Researcher: Which surface does the nanobody cover? The target is a CBS domain protein from Eubacteriales.

Target: MNALFLLTSKSDVAYLYDHNDIRQGLARMRIHHYTAIPVITAAGDYVGCISEGDFLWALIDRKDELPDLTIRDLIRPDFNRAAHIDITMETLLERVKVQNFVPITDDRNKFIGIITRKDVICYFQQRYEKEAIEDTKPLAVG

Starting nanobody: EVQLVESGGGLVQAGGSLRLSCVASGIMFTGKQAAWYRQPPGNERDWVATILDITPHHADSVKGRFTVSRDNAKNTLYLQMNSLEPEDTATYYCWDYARFIWGQGTLVTVSS

Folding the sequences together gives this model.
């Protein structure tokens, strides 16, 4: 089953531009309370994801470079790769075991939004609660 | 309770066209994302099209033939279905991203 119905649109998601400086990136992470955040180009192409840990190590290991660093300079290859708009529920479930969200792109690599672990859990919790209620309902009596 | 009501399904010859509508009780589609899925007989529900604000996205199987659109003034989601094929036979459902609910579906049958 295609899982796109769980998407949170780009318009409702905080993200960084790859050309942002480190100070801008940190400020945006703090305001939104994100532990990781998607990164896109000015044209909307998905670049990757950056975590609080990535910022931490840049502050420790690259302190003298900080005024000249951009978010692009901190991006790890293959960290939280985007999935395509045709993502299946099976693939989504495997991805959210290890990441808090899965970035979604279209055929042109444009970032269209994310699917969060929270929404996956909420969706299946609603289904579980419906089944539990149905299983505990008393049998009809005349 | 909020319900989604699909309409516009029916029996159509291959090569024909249909326009599906999905209307919600209450305020639902204004400024929000919405989608069409379909469930062929004996198969699982498949993605057809999604509209993200004003930007439509379509599954490869329907690109060029189907068009999703929204009329915010009427709080209505549409699916224009052209050049219908027997493989398009399914129950078509709309999905509300805000409430995580499905409509009751409208059956489309395409005869050869």
């Amino acid at each position: 089953m295609n899982a796109l119905f769980l998407l949170t649109s780009k318009s409702d998601v905080a993200y960084l531009y790859d050309h942002n400086d480190i100070r801008q990136g940190l400020a945006r992470m703090r305001i939104h309370h994100y532990t990781a955040i998607p990164v896109i180009t000015a044209a909307g192409d998905y670049v990757g994801c950056i975590s609080e840990g990535d910022f931490l190590w840049a502050l420790i290991d690259r302190k003298d470079e900080l005024p000249d660093l951009t978010i692009r300079d901190l991006i790890r290859p293959d960290f939280n790769r985007a999935a395509h708009i045709d993502i299946t529920m099976e693939t989504l479930l495997e991805r959210v075991k290890v990441q808090n969200f899965v970035p979604i792109t279209d055929d042109r690599n444009k970032f269209i939004g994310i699917i969060t672990r929270k929404d996956v859990i909420c969706y299946f919790q609603q289904r579980y609660e419906k089944e539990a209620i149905e299983d505990t309902k008393p049998l009809a009596v005349g | 309770e909020v319900q989604l009501v699909e309409s516009g399904g029916g029996l159509v010859q291959a090569g024909g066209s249909l326009r599906l509508s999905c209307v919600a009780s209450g305020i639902m589609f204004t400024g929000k994302q919405a989608a069409w899925y379909r469930q062929p007989p004996g198969n699982e529900r498949d993605w057809v099209a999604t509209i993200l604000d004003i930007t439509p996205h379509h599954a490869d199987s329907v690109k060029g033939r189907f068009t999703v659109s929204r009329d915010n003034a009427k709080n209505t989601l549409y699916l224009q279905m052209n050049s219908l094929e027997p493989e398009d036979t399914a129950t078509y459902y709309c999905w509300d991203y805000a409430r995580f609910i499905w409509g009751q579906g409208t059956l489309v049958t395409v005869s050869s």

Modeller: Mainly the target's N-terminal stretch, including the hydrophobic run from Leu4 to Leu7, plus nearby Ile85, Ile112 and Asp119. Nanobody numbering is sequential along the chain. All structures and binding effects here are computed from modelled interfaces, not measured.

Researcher: What is the expected affinity change for Tyr97→Phe with Phe100→Tyr, in CDR3?

Modeller: An increase, making this the running best. Phe97 gives up tyrosine's hydrogen bond to the target's Leu4 backbone and lies against Leu6, Leu7 and Asp119. Phe100 already touched the target's Asp119, but Tyr100 can hydrogen-bond to it. That may help, though the substitutions share the credit.

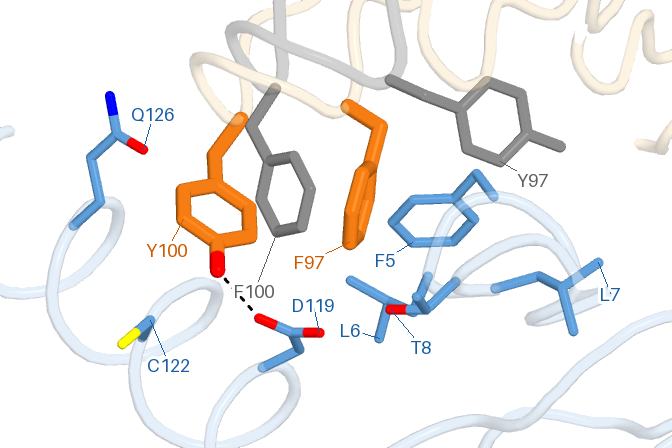
Tyr97→Phe and Phe100→Tyr near the target's Leu6, Leu7 and Asp119, with old side chains gray, new ones orange and target residues blue. These views use one predicted model apiece and draw its polar contacts as dashes; the text counts only contacts that most of the models share.

Researcher: Should I expect Thr50→Ser with Leu52→Phe, in CDR2, to boost binding?

Modeller: No, expect a steep decline, with no reliable pose. Thr50 only grazed the target's Leu4, whereas Leu52 rested on Leu7, Ser9 and Ile112, so disturbing the leucine seems the likelier cause.

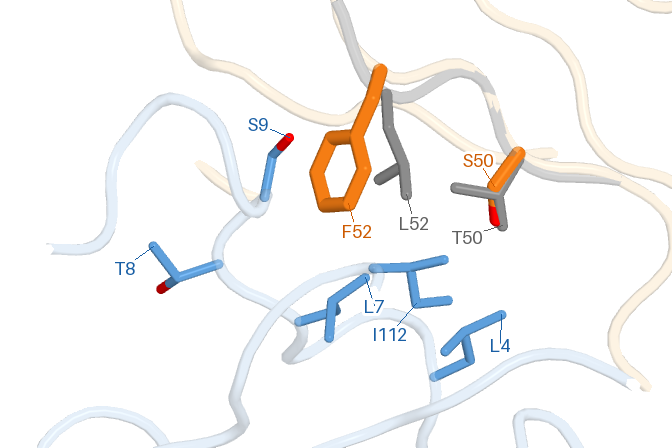
Thr50→Ser and Leu52→Phe, overlaid on the earlier pose, beside the target's Leu4, Leu7 and Ile112.

Researcher: Is binding predicted to improve with Leu52→Ile and Asp53→Tyr?

Modeller: No, it is predicted to be far worse, and the placement is uncertain. Isoleucine stays hydrophobic but branches closer to the backbone, while tyrosine replaces a CDR2 aspartate that hydrogen-bonded to the target's Ser9 and Ser11. Either could be responsible.

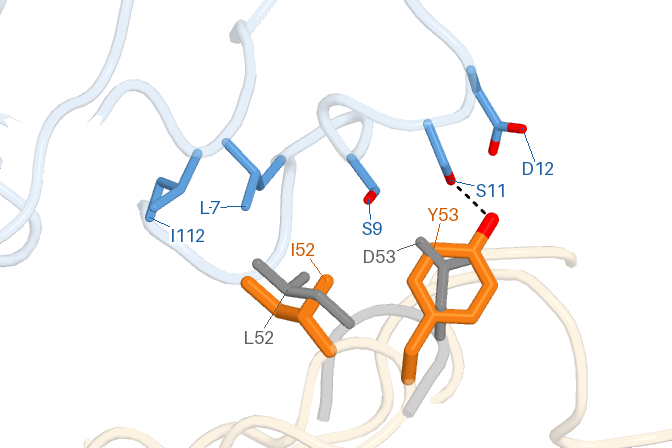
Leu52→Ile and Asp53→Tyr near the target's Leu7, Ser9, Ser11 and Ile112.

Researcher: What affinity change is expected from Phe97→Trp with Tyr100→Arg?

Modeller: An increase, and both are carried forward in the new running best. Trp97 keeps phenylalanine's contacts with the target's Leu6 and Leu7, reaches Thr8 and hydrogen-bonds to the Leu7 backbone. Arg100 trades tyrosine's hydrogen bond and packing for a salt bridge to the target's Asp119. Both plausibly contribute.

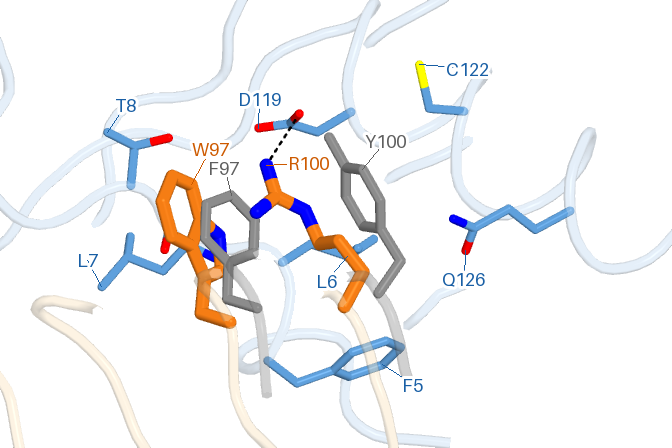
Phe97→Trp and Tyr100→Arg with the target's Leu6, Leu7, Thr8 and Asp119.

Researcher: Should I expect a boost from Trp95→Pro with Trp97→Asn?

Modeller: No, a large decline is likely, and no convincing pose emerges. Trp95, also in CDR3, lay against the target's Phe5 and hydrogen-bonded to its backbone. Losing both rings probably strips much of the cover from the hydrophobic run.

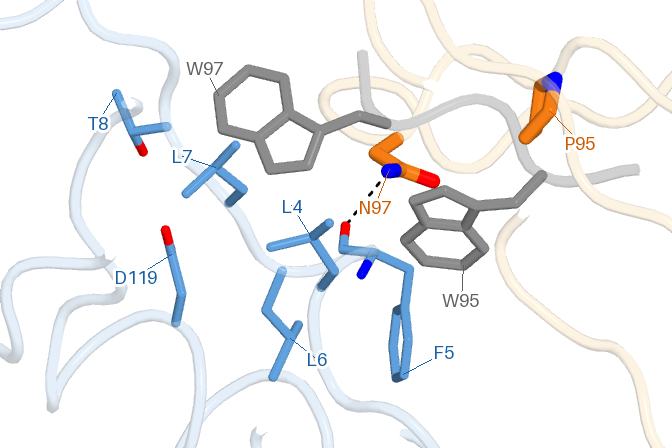
Trp95→Pro and Trp97→Asn beside the target's Phe5, Leu6 and Leu7.

Researcher: Does the modelled binder hold the target better with Leu52→Phe and Asp53→His?

Modeller: No, far worse by prediction. Phe52 keeps leucine's contacts with the target's Leu7 and Ile112 and adds Leu4, so its contacts don't explain the drop. His53 loses both serine hydrogen bonds, which may account for some of it.

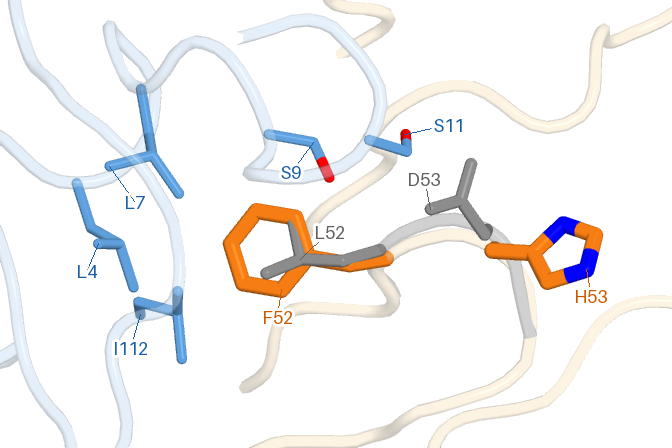
Leu52→Phe and Asp53→His near the target's Leu4, Leu7, Ser9, Ser11 and Ile112.

Researcher: What is the expected affinity change for Lys32→His with Trp97→Phe?

Modeller: A decrease. In CDR1, Lys32 formed a salt bridge with the target's Asp12, while His32 finds no lasting partner. Phe97 settles on the target's Leu4, Phe5 and Leu7 but lacks tryptophan's hydrogen-bonding NH. The binder's Gln33 also leaves the backbone of Phe5 and Leu7 for the serines.

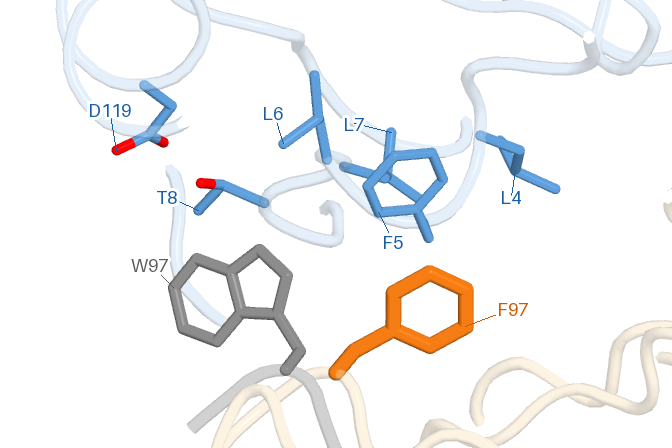
Trp97→Phe beside the target's Leu4, Phe5 and Leu7.

Researcher: Should I expect Trp97→Phe with Arg100→Lys to strengthen binding?

Modeller: No, expect a decline. Lys100 preserves the salt bridge to the target's Asp119, but Phe97 again lacks the Leu7 backbone bond, and the binder's Gln33 again loses its backbone bonds. The repetition suggests that tryptophan matters, although neither step isolates it.

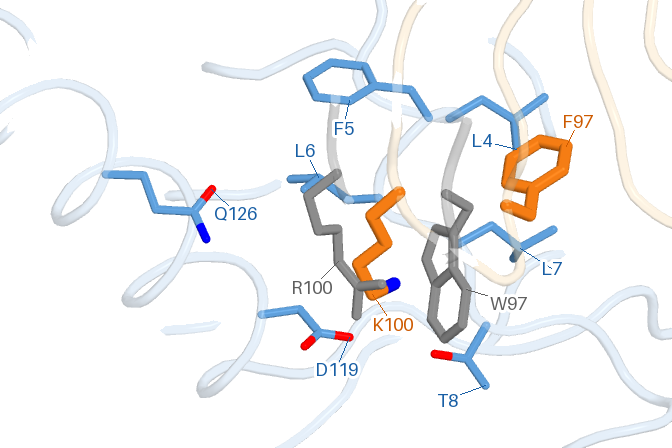
Trp97→Phe and Arg100→Lys with the target's Phe5, Leu7 and Asp119.

Researcher: Is binding predicted to be better with Lys32→Asn and Trp97→Ala?

Modeller: No, the prediction is worse. Asn32 exchanges the salt bridge with the target's Asp12 for a hydrogen bond to Ser11. Ala97 makes no steady contact, presumably being too short to reach the leucines that tryptophan covered.

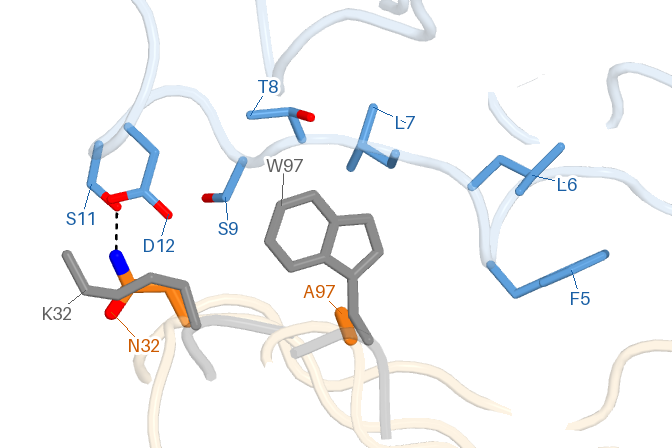
Lys32→Asn and Trp97→Ala near the target's Leu6, Leu7, Ser11 and Asp12.

Researcher: How is affinity expected to change with Leu52→Tyr and Trp95→Phe?

Modeller: It is expected to fall sharply, with no dependable pose. Tyrosine puts a large, polar-tipped ring where leucine met the target's Leu7 and Ile112. Phenylalanine cannot donate tryptophan's side-chain hydrogen bond near the target's Phe5. Either change might unsettle the fit.

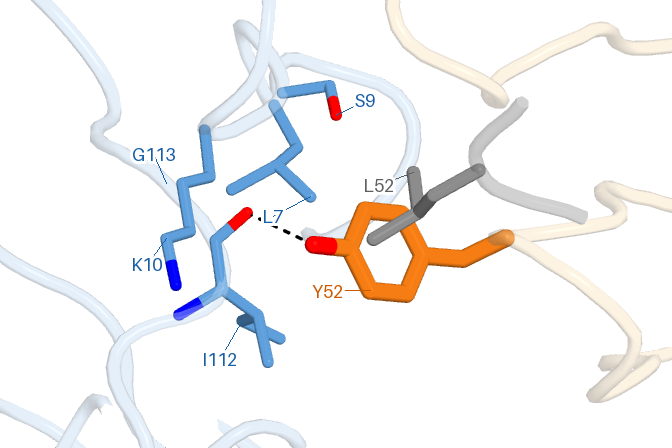
Leu52→Tyr near the target's Leu7, Ser9 and Ile112.

Researcher: Should I expect Leu52→Phe with Trp95→Ser to boost binding?

Modeller: No, expect a large decline, and the binder cannot be placed with confidence. Serine offers little to replace the ring against the target's Phe5, and Leu52 is altered too, so the blame cannot be divided.

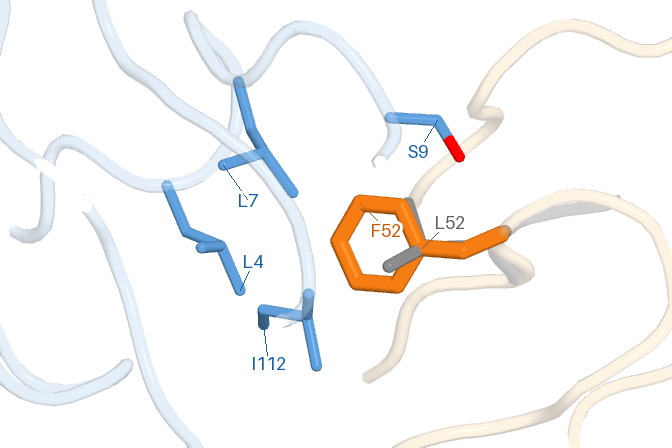
Leu52→Phe, overlaid on the earlier pose, beside the target's Leu4, Leu7 and Ile112.

Researcher: Does the binder do better in the predictions with Asp53→Gly and His57→Tyr?

Modeller: No, about the same, so the running best stays. Gly53 drops the hydrogen bonds to the target's Ser9 and Ser11. Tyr57, in CDR2, sits against the target's Asp106 and Ile112, which histidine only brushed. The effects may cancel, or both may be small, so the serine bonds don't look indispensable.

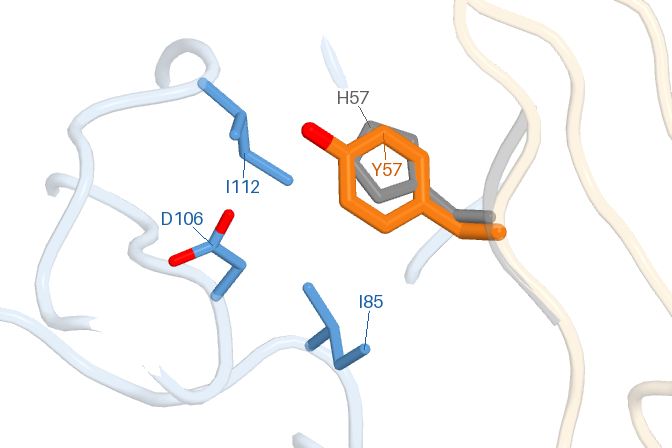
His57→Tyr with the target's Ile85, Asp106 and Ile112.

Researcher: What affinity change is expected for Met28→Thr with Leu52→Ser?

Modeller: A large decrease, without a trustworthy pose. Met28, in CDR1, had no steady target contact, so suspicion falls on replacing leucine with a small polar group beside the target's Leu7 and Ile112. Larger, smaller and isomeric replacements have all fared badly here, suggesting that shape matters as well as hydrophobicity.

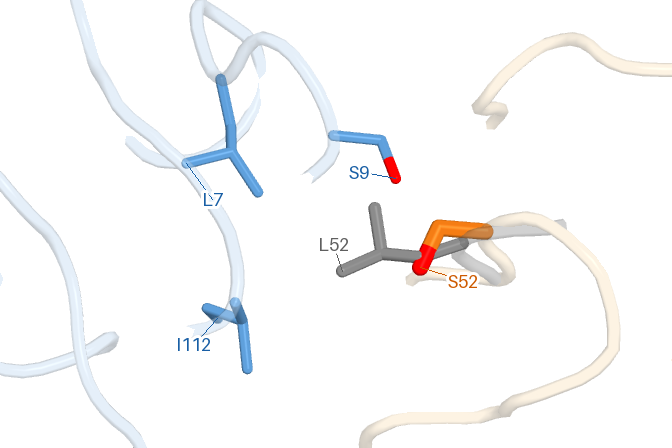
Leu52→Ser, overlaid on the earlier pose, near the target's Leu7, Ser9 and Ile112.

Researcher: Should I expect a gain from Gln33→Asp with Trp97→Asp?

Modeller: No, a steep decline is likely, and the pose is unresolved. Gln33 and Trp97 both hydrogen-bonded to the target's backbone and covered parts of its hydrophobic run. Carboxylates cannot donate hydrogen bonds and are costly to bury, which probably explains the loss.

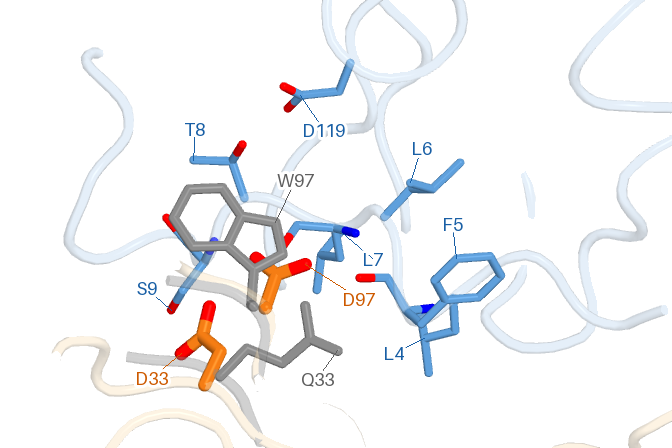
Gln33→Asp and Trp97→Asp, overlaid on the earlier pose, beside the target's Phe5, Leu6 and Leu7.

Researcher: Is the target predicted to be bound better with Gln33→Asp and Asp53→Gly?

Modeller: No, worse by prediction. Asp33 hydrogen-bonds to the target's Ser9 instead of the Phe5 and Leu7 backbone, Gly53 loses the serine bonds, and the binder's Trp97 shifts from Leu6 and Thr8 toward Leu4. Since Gly53 was tolerated alongside Tyr57, losing glutamine is the likelier culprit.

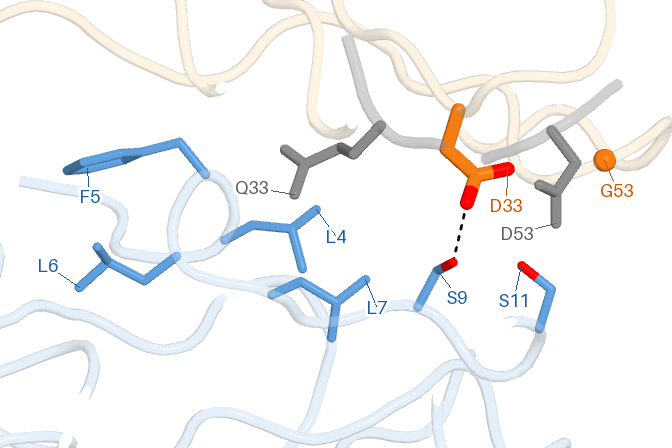
Gln33→Asp and Asp53→Gly near the target's Phe5, Leu7, Ser9 and Ser11.

Researcher: Which design is best overall?

Modeller: The one from the fourth step, differing from the start by Tyr97→Trp and Phe100→Arg. It is predicted to bind far better than the start, with a confidently modelled interface.

Its sequence: EVQLVESGGGLVQAGGSLRLSCVASGIMFTGKQAAWYRQPPGNERDWVATILDITPHHADSVKGRFTVSRDNAKNTLYLQMNSLEPEDTATYYCWDWARRIWGQGTLVTVSS

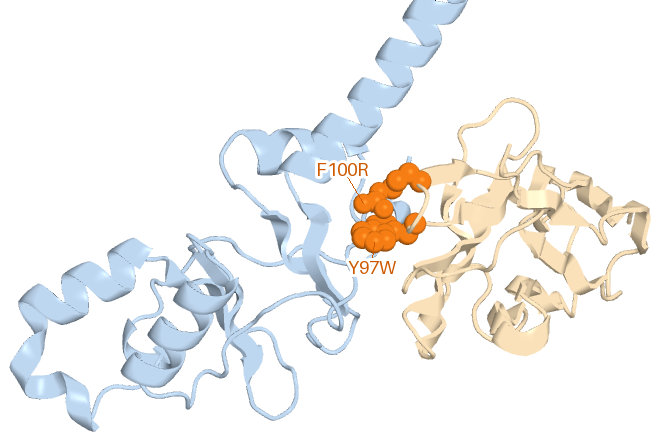
The final complex, with the target pale blue, the binder pale orange and the substituted side chains as orange spheres.

Researcher: What does this target want from a binder?

Modeller: The predictions favor side chains that cover its hydrophobic N-terminal run while hydrogen-bonding to the backbone there: the binder's Trp95, Trp97 and Gln33. They favor leucine at binder position 52, against the target's Leu7 and Ile112, and positive charges at 32 and 100, facing Asp12 and Asp119. The framework's Tyr37, Trp47 and Trp102 also cover the N-terminus, though they are never varied, while positions 53 and 57 seem more forgiving.

The predictions argue against replacing Leu52, shrinking either CDR3 tryptophan, or putting acidic residues at 33 and 97. Because every step pairs two substitutions, these preferences remain inferences.